# Tuning a minibinder against an Amycolatopsis DUF1883 protein

Our target is a DUF1883 domain-containing protein from Amycolatopsis. The site is an exposed strand and its neighboring loops, offering backbone to pair with and a mix of aromatic and positively charged side chains.

Here is the target: MEASVFDLGKVRRDAVVTIRLDAMANVRLLTAVNFQAYRRRQYYRMHGGVATAPMFKIHIPANAHWFLVIDVEGLEARPLRPRVSVEPEAAVTTRGPGAPR

And here is our starting minibinder, 77 residues long: SNKGGGFSYFPFTKDNTDEELYEIVKDDIAEELAEDGIDLDKVEVEFTFLDPNVLVAKVITPSGEPIYYVFRSKEEQ

Structure prediction before any mutation:
């Protein structure tokens, strides 16, 4: 079904990602390489797991370009409005303009 | 250091035992863990199906942090 994709950009190890959820969801924390494998339906490595409302926290395990994917595959599908923040924010702000120029 | 790519499907079904599932995916998991310096003999692997064609291997490392590998079988439709 539809997945919510957050491009976190370059994030340093030990940054904390906080995900606020309205319902149970799969949380997939993926490096850019594994995000591409995920999109291509290839096998991939992820961090995260099945998260329940209201909140899930995960730390970044390494310096990399990270993506966060939130979906309900294999779960009871319910509308989701996930909200994502990263601490410390000063070094990595992901949902800004983002466009290279 | 994930190298992704390679084969995009694995020959499992929901009727496979955990031991059979392990045999199907262990070499790929071992190769990935070796790049992180983690010995497959030192981890615990748990399997869950998200649907009949999607297998999740939860790898519990000695540090206690889980790593997940998601495998897909060949789509039949």
């Amino acid at each position: 079904m539809e997945a919510s994709v957050f491009d976190l950009g370059k994030v340093r190890r030990d940054a904390v990602v906080t995900i606020r959820l309205d319902a149970m969801a799969n949380v997939r924390l993926l490096t850019a390489v594994n995000f591409q494998a995920y999109r291509r339906r290839q096998y991939y490595r992820m961090h995260g797991g099945v998260a329940t409302a209201p909140m899930f926290k995960i730390h970044i395990p390494a310096n990399a370009h990270w993506f966060l994917v939130i979906d309900v595959e294999g779960l009871e599908a319910r509308p989701l409005r996930p909200r994502v923040s990263v601490e410390p924010e000063a070094a990595v702000t992901t949902r800004g303009p983002g466009a290279p120029r | 250091s994930n190298k992704g790519g390679g084969f995009s499907y694995f020959p499992f079904t929901k009727d496979n035992t955990d031991e059979e599932l392990y045999e199907i995916v262990k070499d790929d998991i071992a190769e990935e863990l070796a790049e992180d310096g983690i010995d497959l003999d030192k981890v615990e692997v748990e399997f869950t199906f998200l649907d009949p064609n999607v297998l999740v291997a939860k790898v519990i490392t000695p540090s206690g942090e889980p790593i997940y590998y998601v495998f897909r079988s060949k789509e039949e439709q």

The binder's third strand lies alongside the target, with binder Tyr68 and Val70 making backbone hydrogen bonds to target Met46 and Tyr44, respectively. The binder's first helix faces target Tyr43 and Arg45.

Each candidate is built on the best design so far and compared with it. Every structure, gain, loss and neutral result here is computed rather than measured.

## 1. D36S

In the prediction, D36S appears to impair binding. Asp36, on the binder's first helix, forms a salt bridge with target Arg45. Serine is shorter and uncharged, so losing that attraction is the likely cost, although the candidate cannot be placed on the target with confidence.

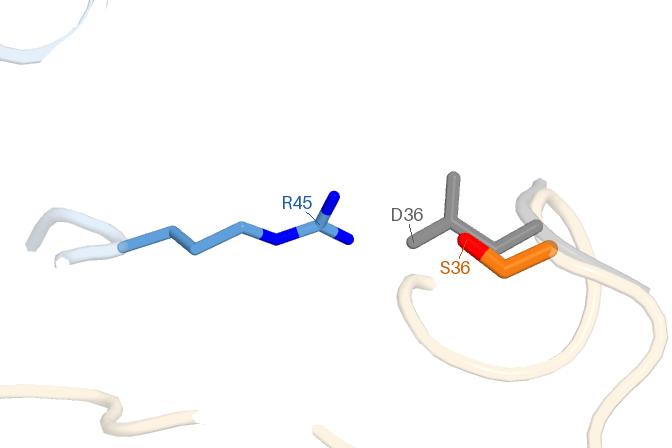
D36S, with the old side chain in gray, the new one in orange and target Arg45 in blue. The close-ups each come from a single predicted structure, whose polar contacts are dashed; the text goes by what most predictions agree on, which may be fewer bonds.

## 2. V70N

The predicted effect of V70N on affinity is detrimental. Besides pairing with the backbone of target Tyr44, binder Val70 rests against that residue. We have no reliable structure for this candidate, but asparagine is polar and less suited to strands, so it may disturb both packing and pairing.

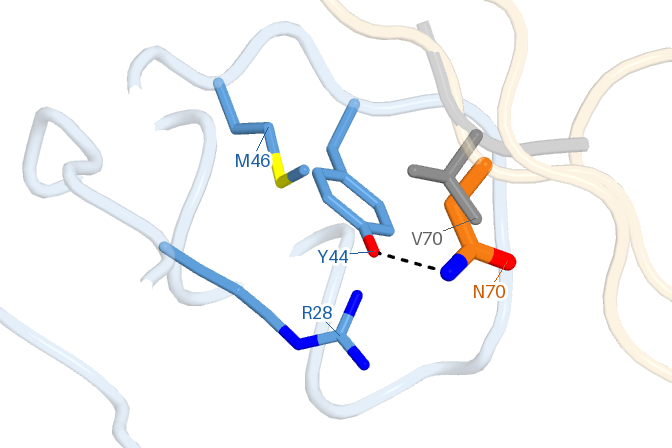
V70N beside target Arg28, Tyr44 and Met46.

## 3. L50Q

For L50Q, the computed verdict is beneficial. Leu50, on the binder's first strand, only grazes target Arg28, Glu73 and Gly74. Glutamine makes hydrogen bonds to target Asn26 and Arg28, suggesting that this polar patch is better served by an amide than by a hydrocarbon. We carry L50Q forward.

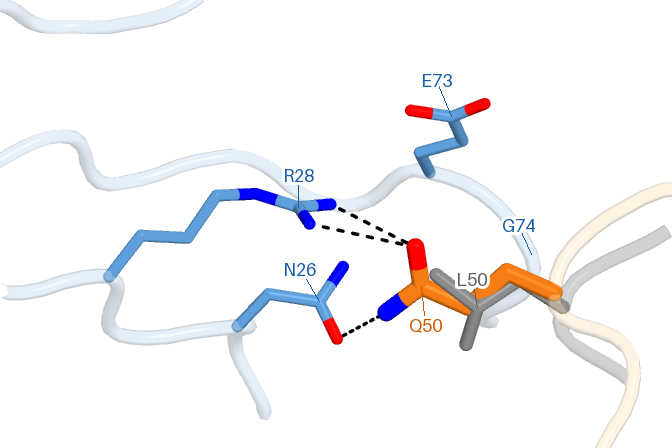
L50Q with target Asn26, Arg28, Glu73 and Gly74.

## 4. Y69D

Y69D appears to impair predicted binding severely. Tyr69, in the binder's pairing strand, lies against target Arg45. You might expect an acid to suit an arginine, yet no dependable arrangement emerges. Aspartate removes a broad packing surface and is a poor strand former, which may outweigh any charge attraction.

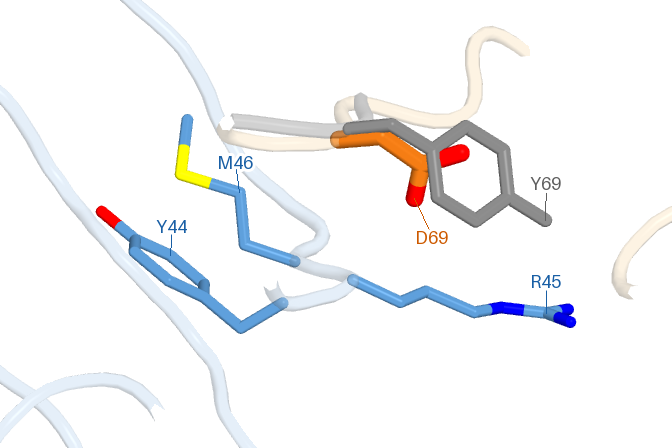
Y69D laid onto the earlier design's pose, with target Tyr44, Arg45 and Met46.

## 5. N2S

For N2S, essentially no effect on affinity is expected. Asn2, in the binder's opening loop, touches target Tyr43, while serine keeps no lasting contact. Elsewhere, binder Glu65 gains a hydrogen bond to target His59. These differences may cancel, or neither may matter much. We keep Asn2.

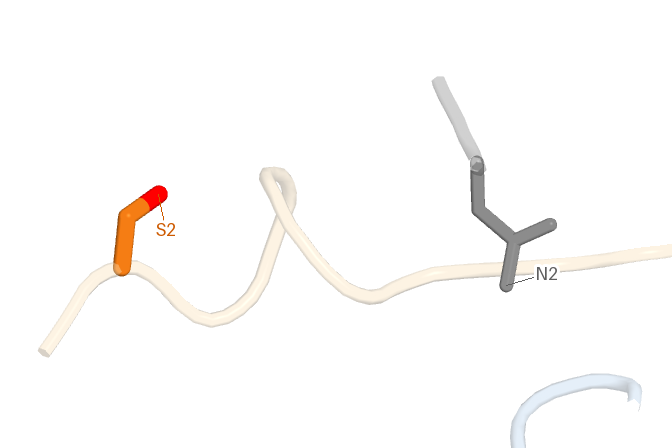
N2S, with the old binder laid onto the new pose and no target residue near enough to draw.

## 6. E32W

With E32W, the computed verdict is strongly detrimental. Glu32, on the binder's first helix, hydrogen-bonds to target Tyr43. Tryptophan replaces a flexible acid with a large, rigid ring system that may not fit here. That is an inference, since the candidate's placement is uncertain.

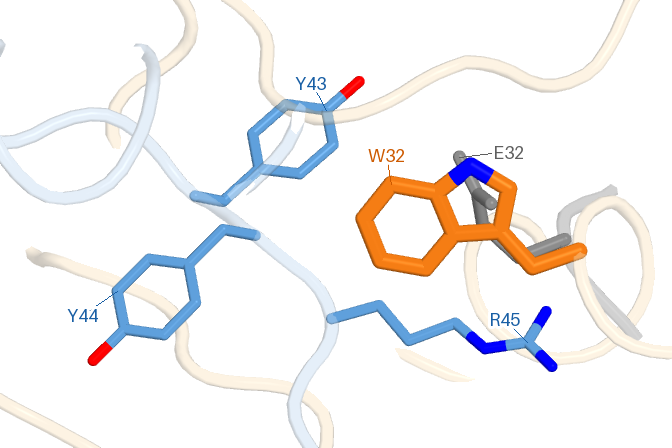
E32W near target Tyr43, Tyr44 and Arg45.

## 7. F10M

F10M appears to weaken modelled binding. Phe10 reaches from a binder loop to lean on target Tyr43, and methionine holds no steady contact in its place. Both are hydrophobic, so the flat, rigid shape of the ring is probably what suits this spot.

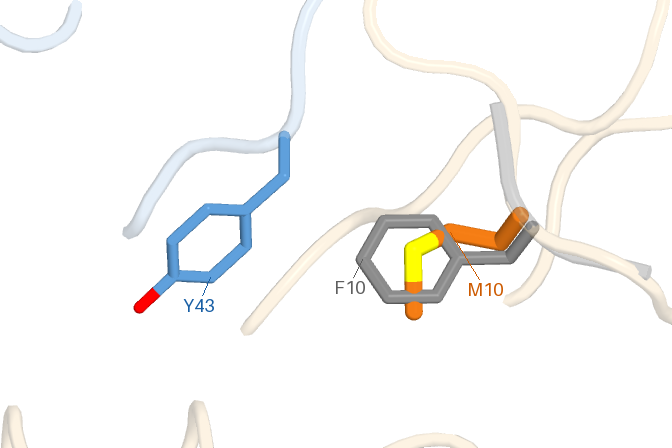
F10M next to target Tyr43.

## 8. I67T and V70L

The expected effect of I67T with V70L on affinity is strongly detrimental. In the binder's pairing strand, Ile67 packs against target Arg45, and Val70 against target Tyr44 and Met46. Threonine offers less hydrophobic surface, while leucine gives up the branching near the backbone that strands favor. Either could be responsible, and we have no trustworthy structure to consult.

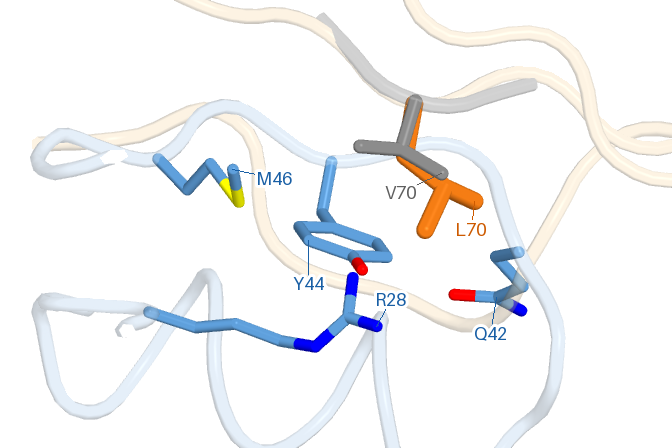
V70L laid onto the earlier design's pose, with target Arg28, Gln42, Tyr44 and Met46.

## 9. Y68H and Y69F

For Y68H with Y69F, the predicted verdict is heavily detrimental. Binder Tyr68 spreads across the target from Met46 to Gly49, and binder Tyr69 meets target Arg45. Histidine shrinks the first ring, and phenylalanine removes the hydroxyl from the second. The resulting complex is poorly defined, and we cannot separate the two effects.

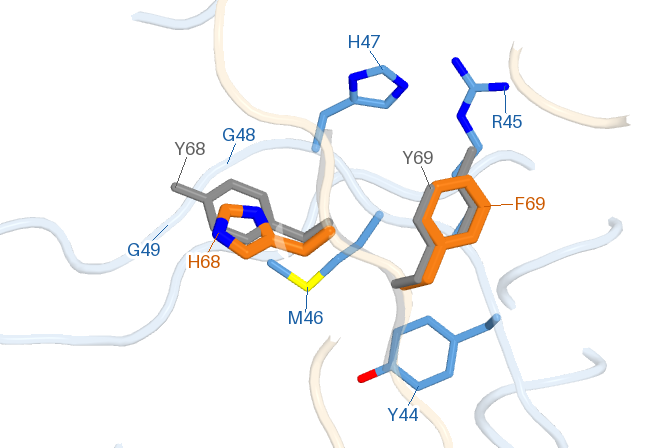
Y68H and Y69F along target residues Tyr44 to Gly49.

## 10. D36Y

D36Y appears to impair computed binding greatly. The binder's helix again gives up its salt bridge to target Arg45, and again no convincing placement emerges. Serine and tyrosine both remove the charge, so tyrosine's bulk may explain its larger penalty.

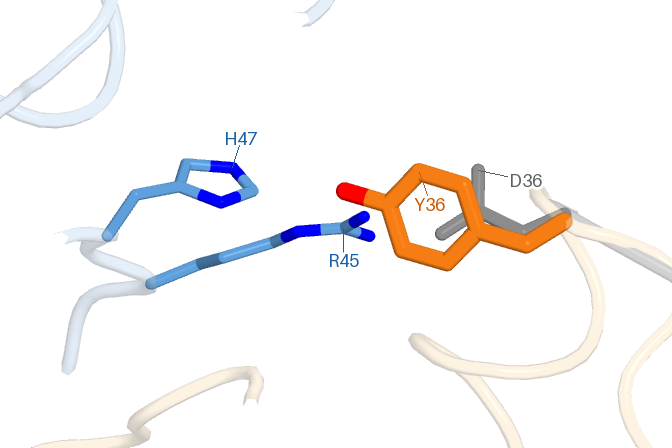
D36Y laid onto the earlier design's pose, with target Arg45 and His47.

## 11. Q50N

The modelled effect of Q50N on affinity is detrimental. Binder Gln50 hydrogen-bonds to target Asn26 and Arg28, whereas asparagine finds no stable partner. It carries the same amide on a chain one carbon shorter, so reach is the likely problem. Binder Val70 also loses its contact with target Met46. A like-charge encounter between binder Asp51 and target Glu73 disappears, evidently without compensating.

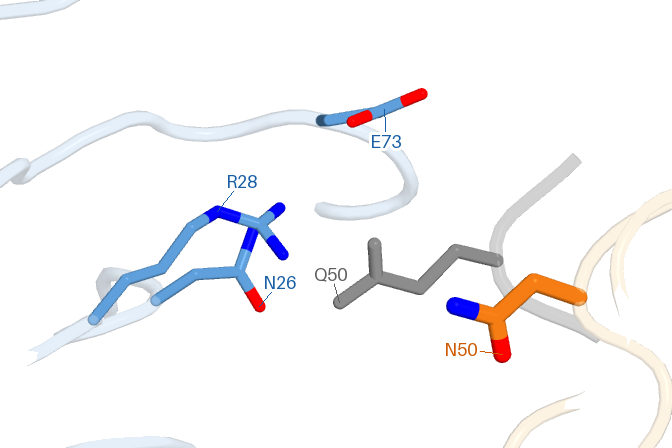
Q50N with target Asn26, Arg28 and Glu73.

## 12. E32H

For E32H, the computed verdict is detrimental. Histidine on the binder's helix keeps a hydrogen bond to target Tyr43 and even adds packing there, so the contacts do not explain the result. One possibility, which also fits tryptophan, is that the negative charge matters near target Arg45.

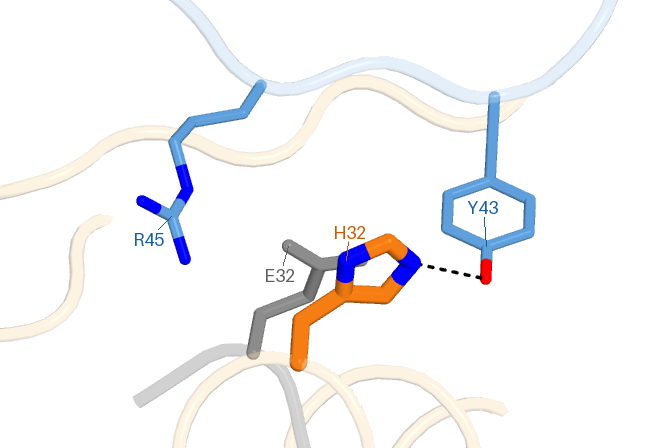
E32H beside target Tyr43 and Arg45.

## 13. G6Q and E32Y

Together, G6Q and E32Y appear to reduce predicted binding sharply. The backbone of binder Gly6 hydrogen-bonds to target Gln42, and binder Glu32 bonds to target Tyr43. Glutamine may restrict the loop, while tyrosine puts another uncharged ring on the helix. With both changed at once and the new geometry uncertain, we cannot assign the loss to either.

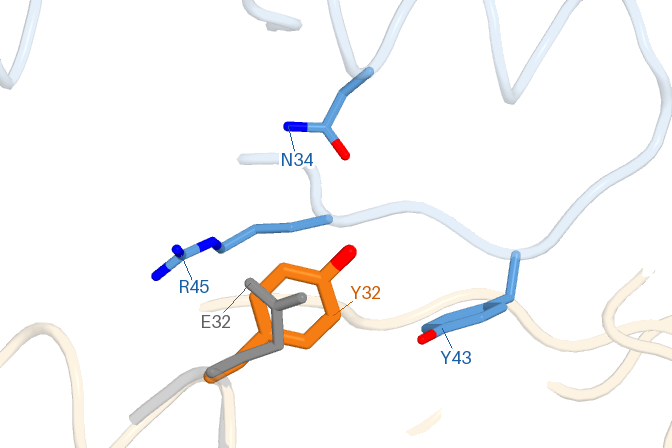
E32Y with target Asn34, Tyr43 and Arg45.

## 14. D28P

The predicted effect of D28P on affinity is strongly beneficial. This position on the binder's first helix packs against target Tyr43 both before and after. Proline often disrupts helices, but here its nonpolar ring may suit the aromatic surface better than a charged aspartate does, and it may stiffen the local backbone.

Elsewhere, binder Glu32 loses its hydrogen bond to target Tyr43, and binder Asp51 no longer sits close to the like charge of target Glu73. The contacts alone do not explain so large a gain. We carry D28P forward alongside L50Q.

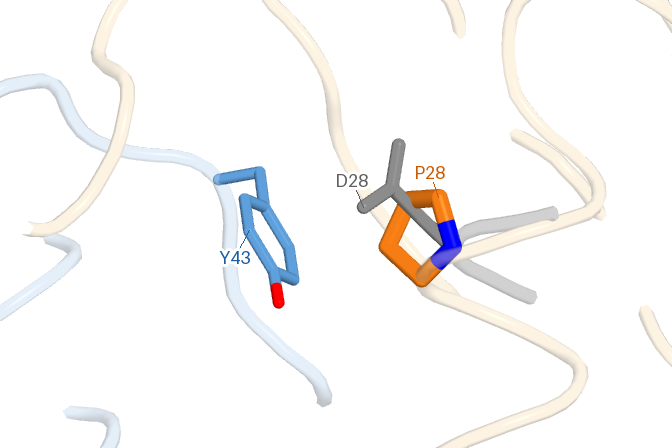
D28P next to target Tyr43.

## 15. I67L and F71R

For I67L with F71R, the modelled verdict is strongly detrimental. Both binder strand positions keep their partners, with Leu67 on target Arg45, plus His47, and Arg71 on target Tyr43. Binder Tyr69 gains contact with that tyrosine, but binder Phe10 loses it, and binder Asp51 is back near target Glu73. Arginine may unsettle the aromatic cluster, though this pair does not isolate its effect.

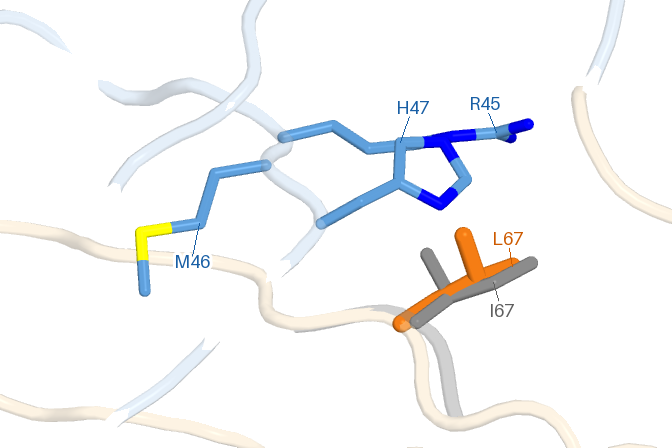
I67L with target Arg45, Met46 and His47.

## 16. I67Y and Y68L

I67Y with Y68L appears to impair binding in the prediction. Binder Tyr67 keeps the contact with target Arg45 and adds His47. Binder Leu68 still pairs with and touches target Met46, but gives up the tyrosine's packing from His47 to Gly49 and its hydrogen bond to the Gly48 backbone. That lost coverage is a plausible cause, although either change could contribute.

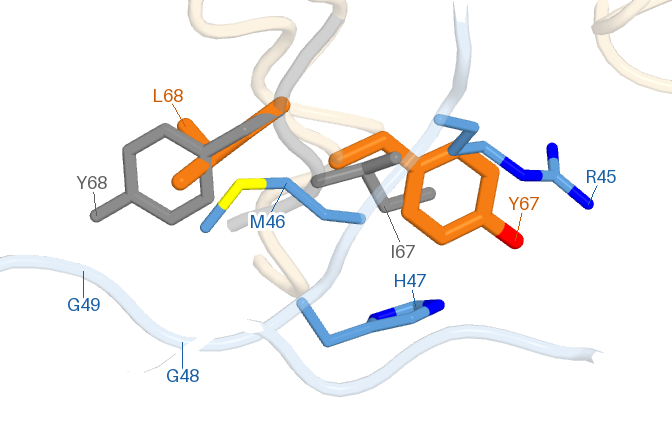
Y68L and I67Y along target residues Arg45 to Gly49.

## 17. Q50L

The expected effect of Q50L on affinity is strongly detrimental. Restoring the binder's leucine trades the hydrogen bonds to target Asn26 and Arg28 for glancing contacts, and binder Val70 loses its packing against target Met46. So the preference for glutamine holds with binder Pro28 in place.

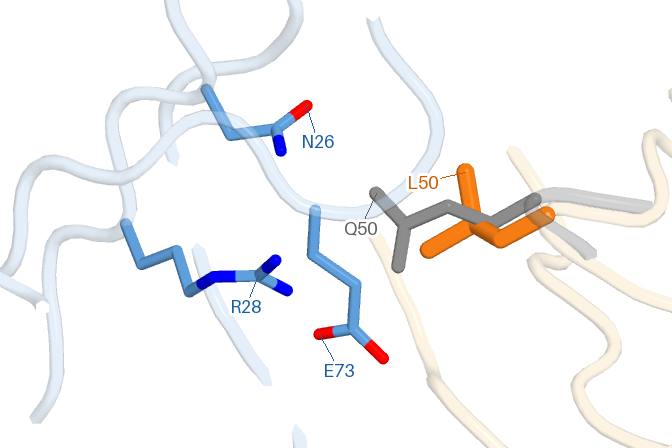
Q50L near target Asn26, Arg28 and Glu73.

## 18. F7K and E32D

For F7K with E32D, the computed verdict is beneficial. In the binder's loop, Phe7 only brushes target Gln42 and Tyr43. Lys7 packs against that tyrosine and makes a backbone-to-backbone hydrogen bond with it, while binder Gly6 gains a backbone bond to target Gln42.

On the binder's helix, Glu32 is by now scarcely in contact, and the shorter Asp32 forms a salt bridge with target Arg45. Both changes add plausible interactions, so neither gets sole credit. We keep both.

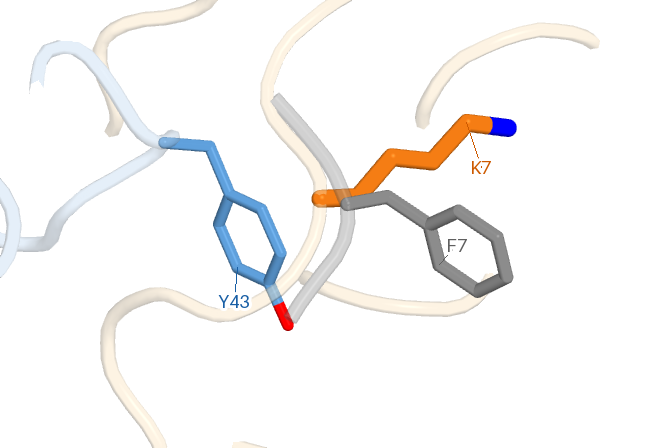
F7K beside target Tyr43.

## What this target wants from a binder

The best design overall combines F7K, D28P, E32D and L50Q. It is predicted to bind far better than the start, and its interface is modelled with confidence.

Here is its sequence: SNKGGGKSYFPFTKDNTDEELYEIVKDPIAEDLAEDGIDLDKVEVEFTFQDPNVLVAKVITPSGEPIYYVFRSKEEQ

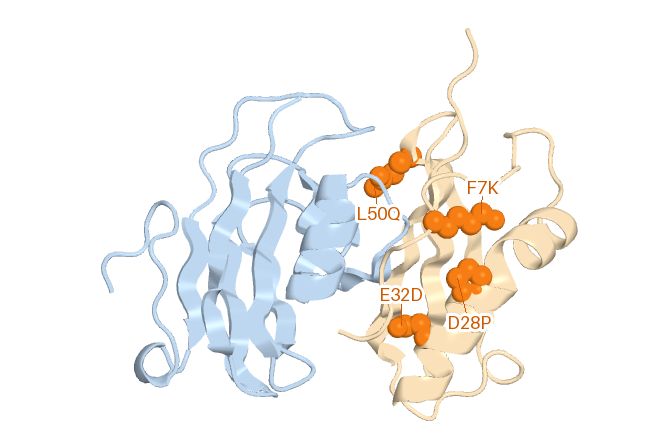
The whole final complex, with the target in pale blue, the binder in pale orange and the side chains that differ from the start as orange spheres.

First, the predictions favor a binder strand that pairs with target Tyr44 and Met46. Along it, they prefer the branched Ile67 and Val70 and the aromatic Tyr68, Tyr69 and Phe71, with Tyr68 covering the target from Met46 to Gly49. Only positions 69 and 70 are tested alone, so the other preferences are less certain.

Second, they favor surrounding target Tyr43 with nonpolar surface, supplied by binder Phe10, Pro28 and Phe71. Binder Lys7 joins that packing, and the loop backbone at positions 6 and 7 adds hydrogen bonds.

Third, they favor polar partners with the right charge and reach. Acids at binder positions 32 and 36 meet target Arg45, and glutamine at binder position 50 reaches target Asn26 and Arg28.

The predictions argue against rings in place of those two acids, against removing the charge at binder position 36, and against a shorter amide or a leucine at 50. They also disfavor trading the binder's ring at position 10 for a flexible chain, or putting small polar residues at 69 or 70 in the pairing strand.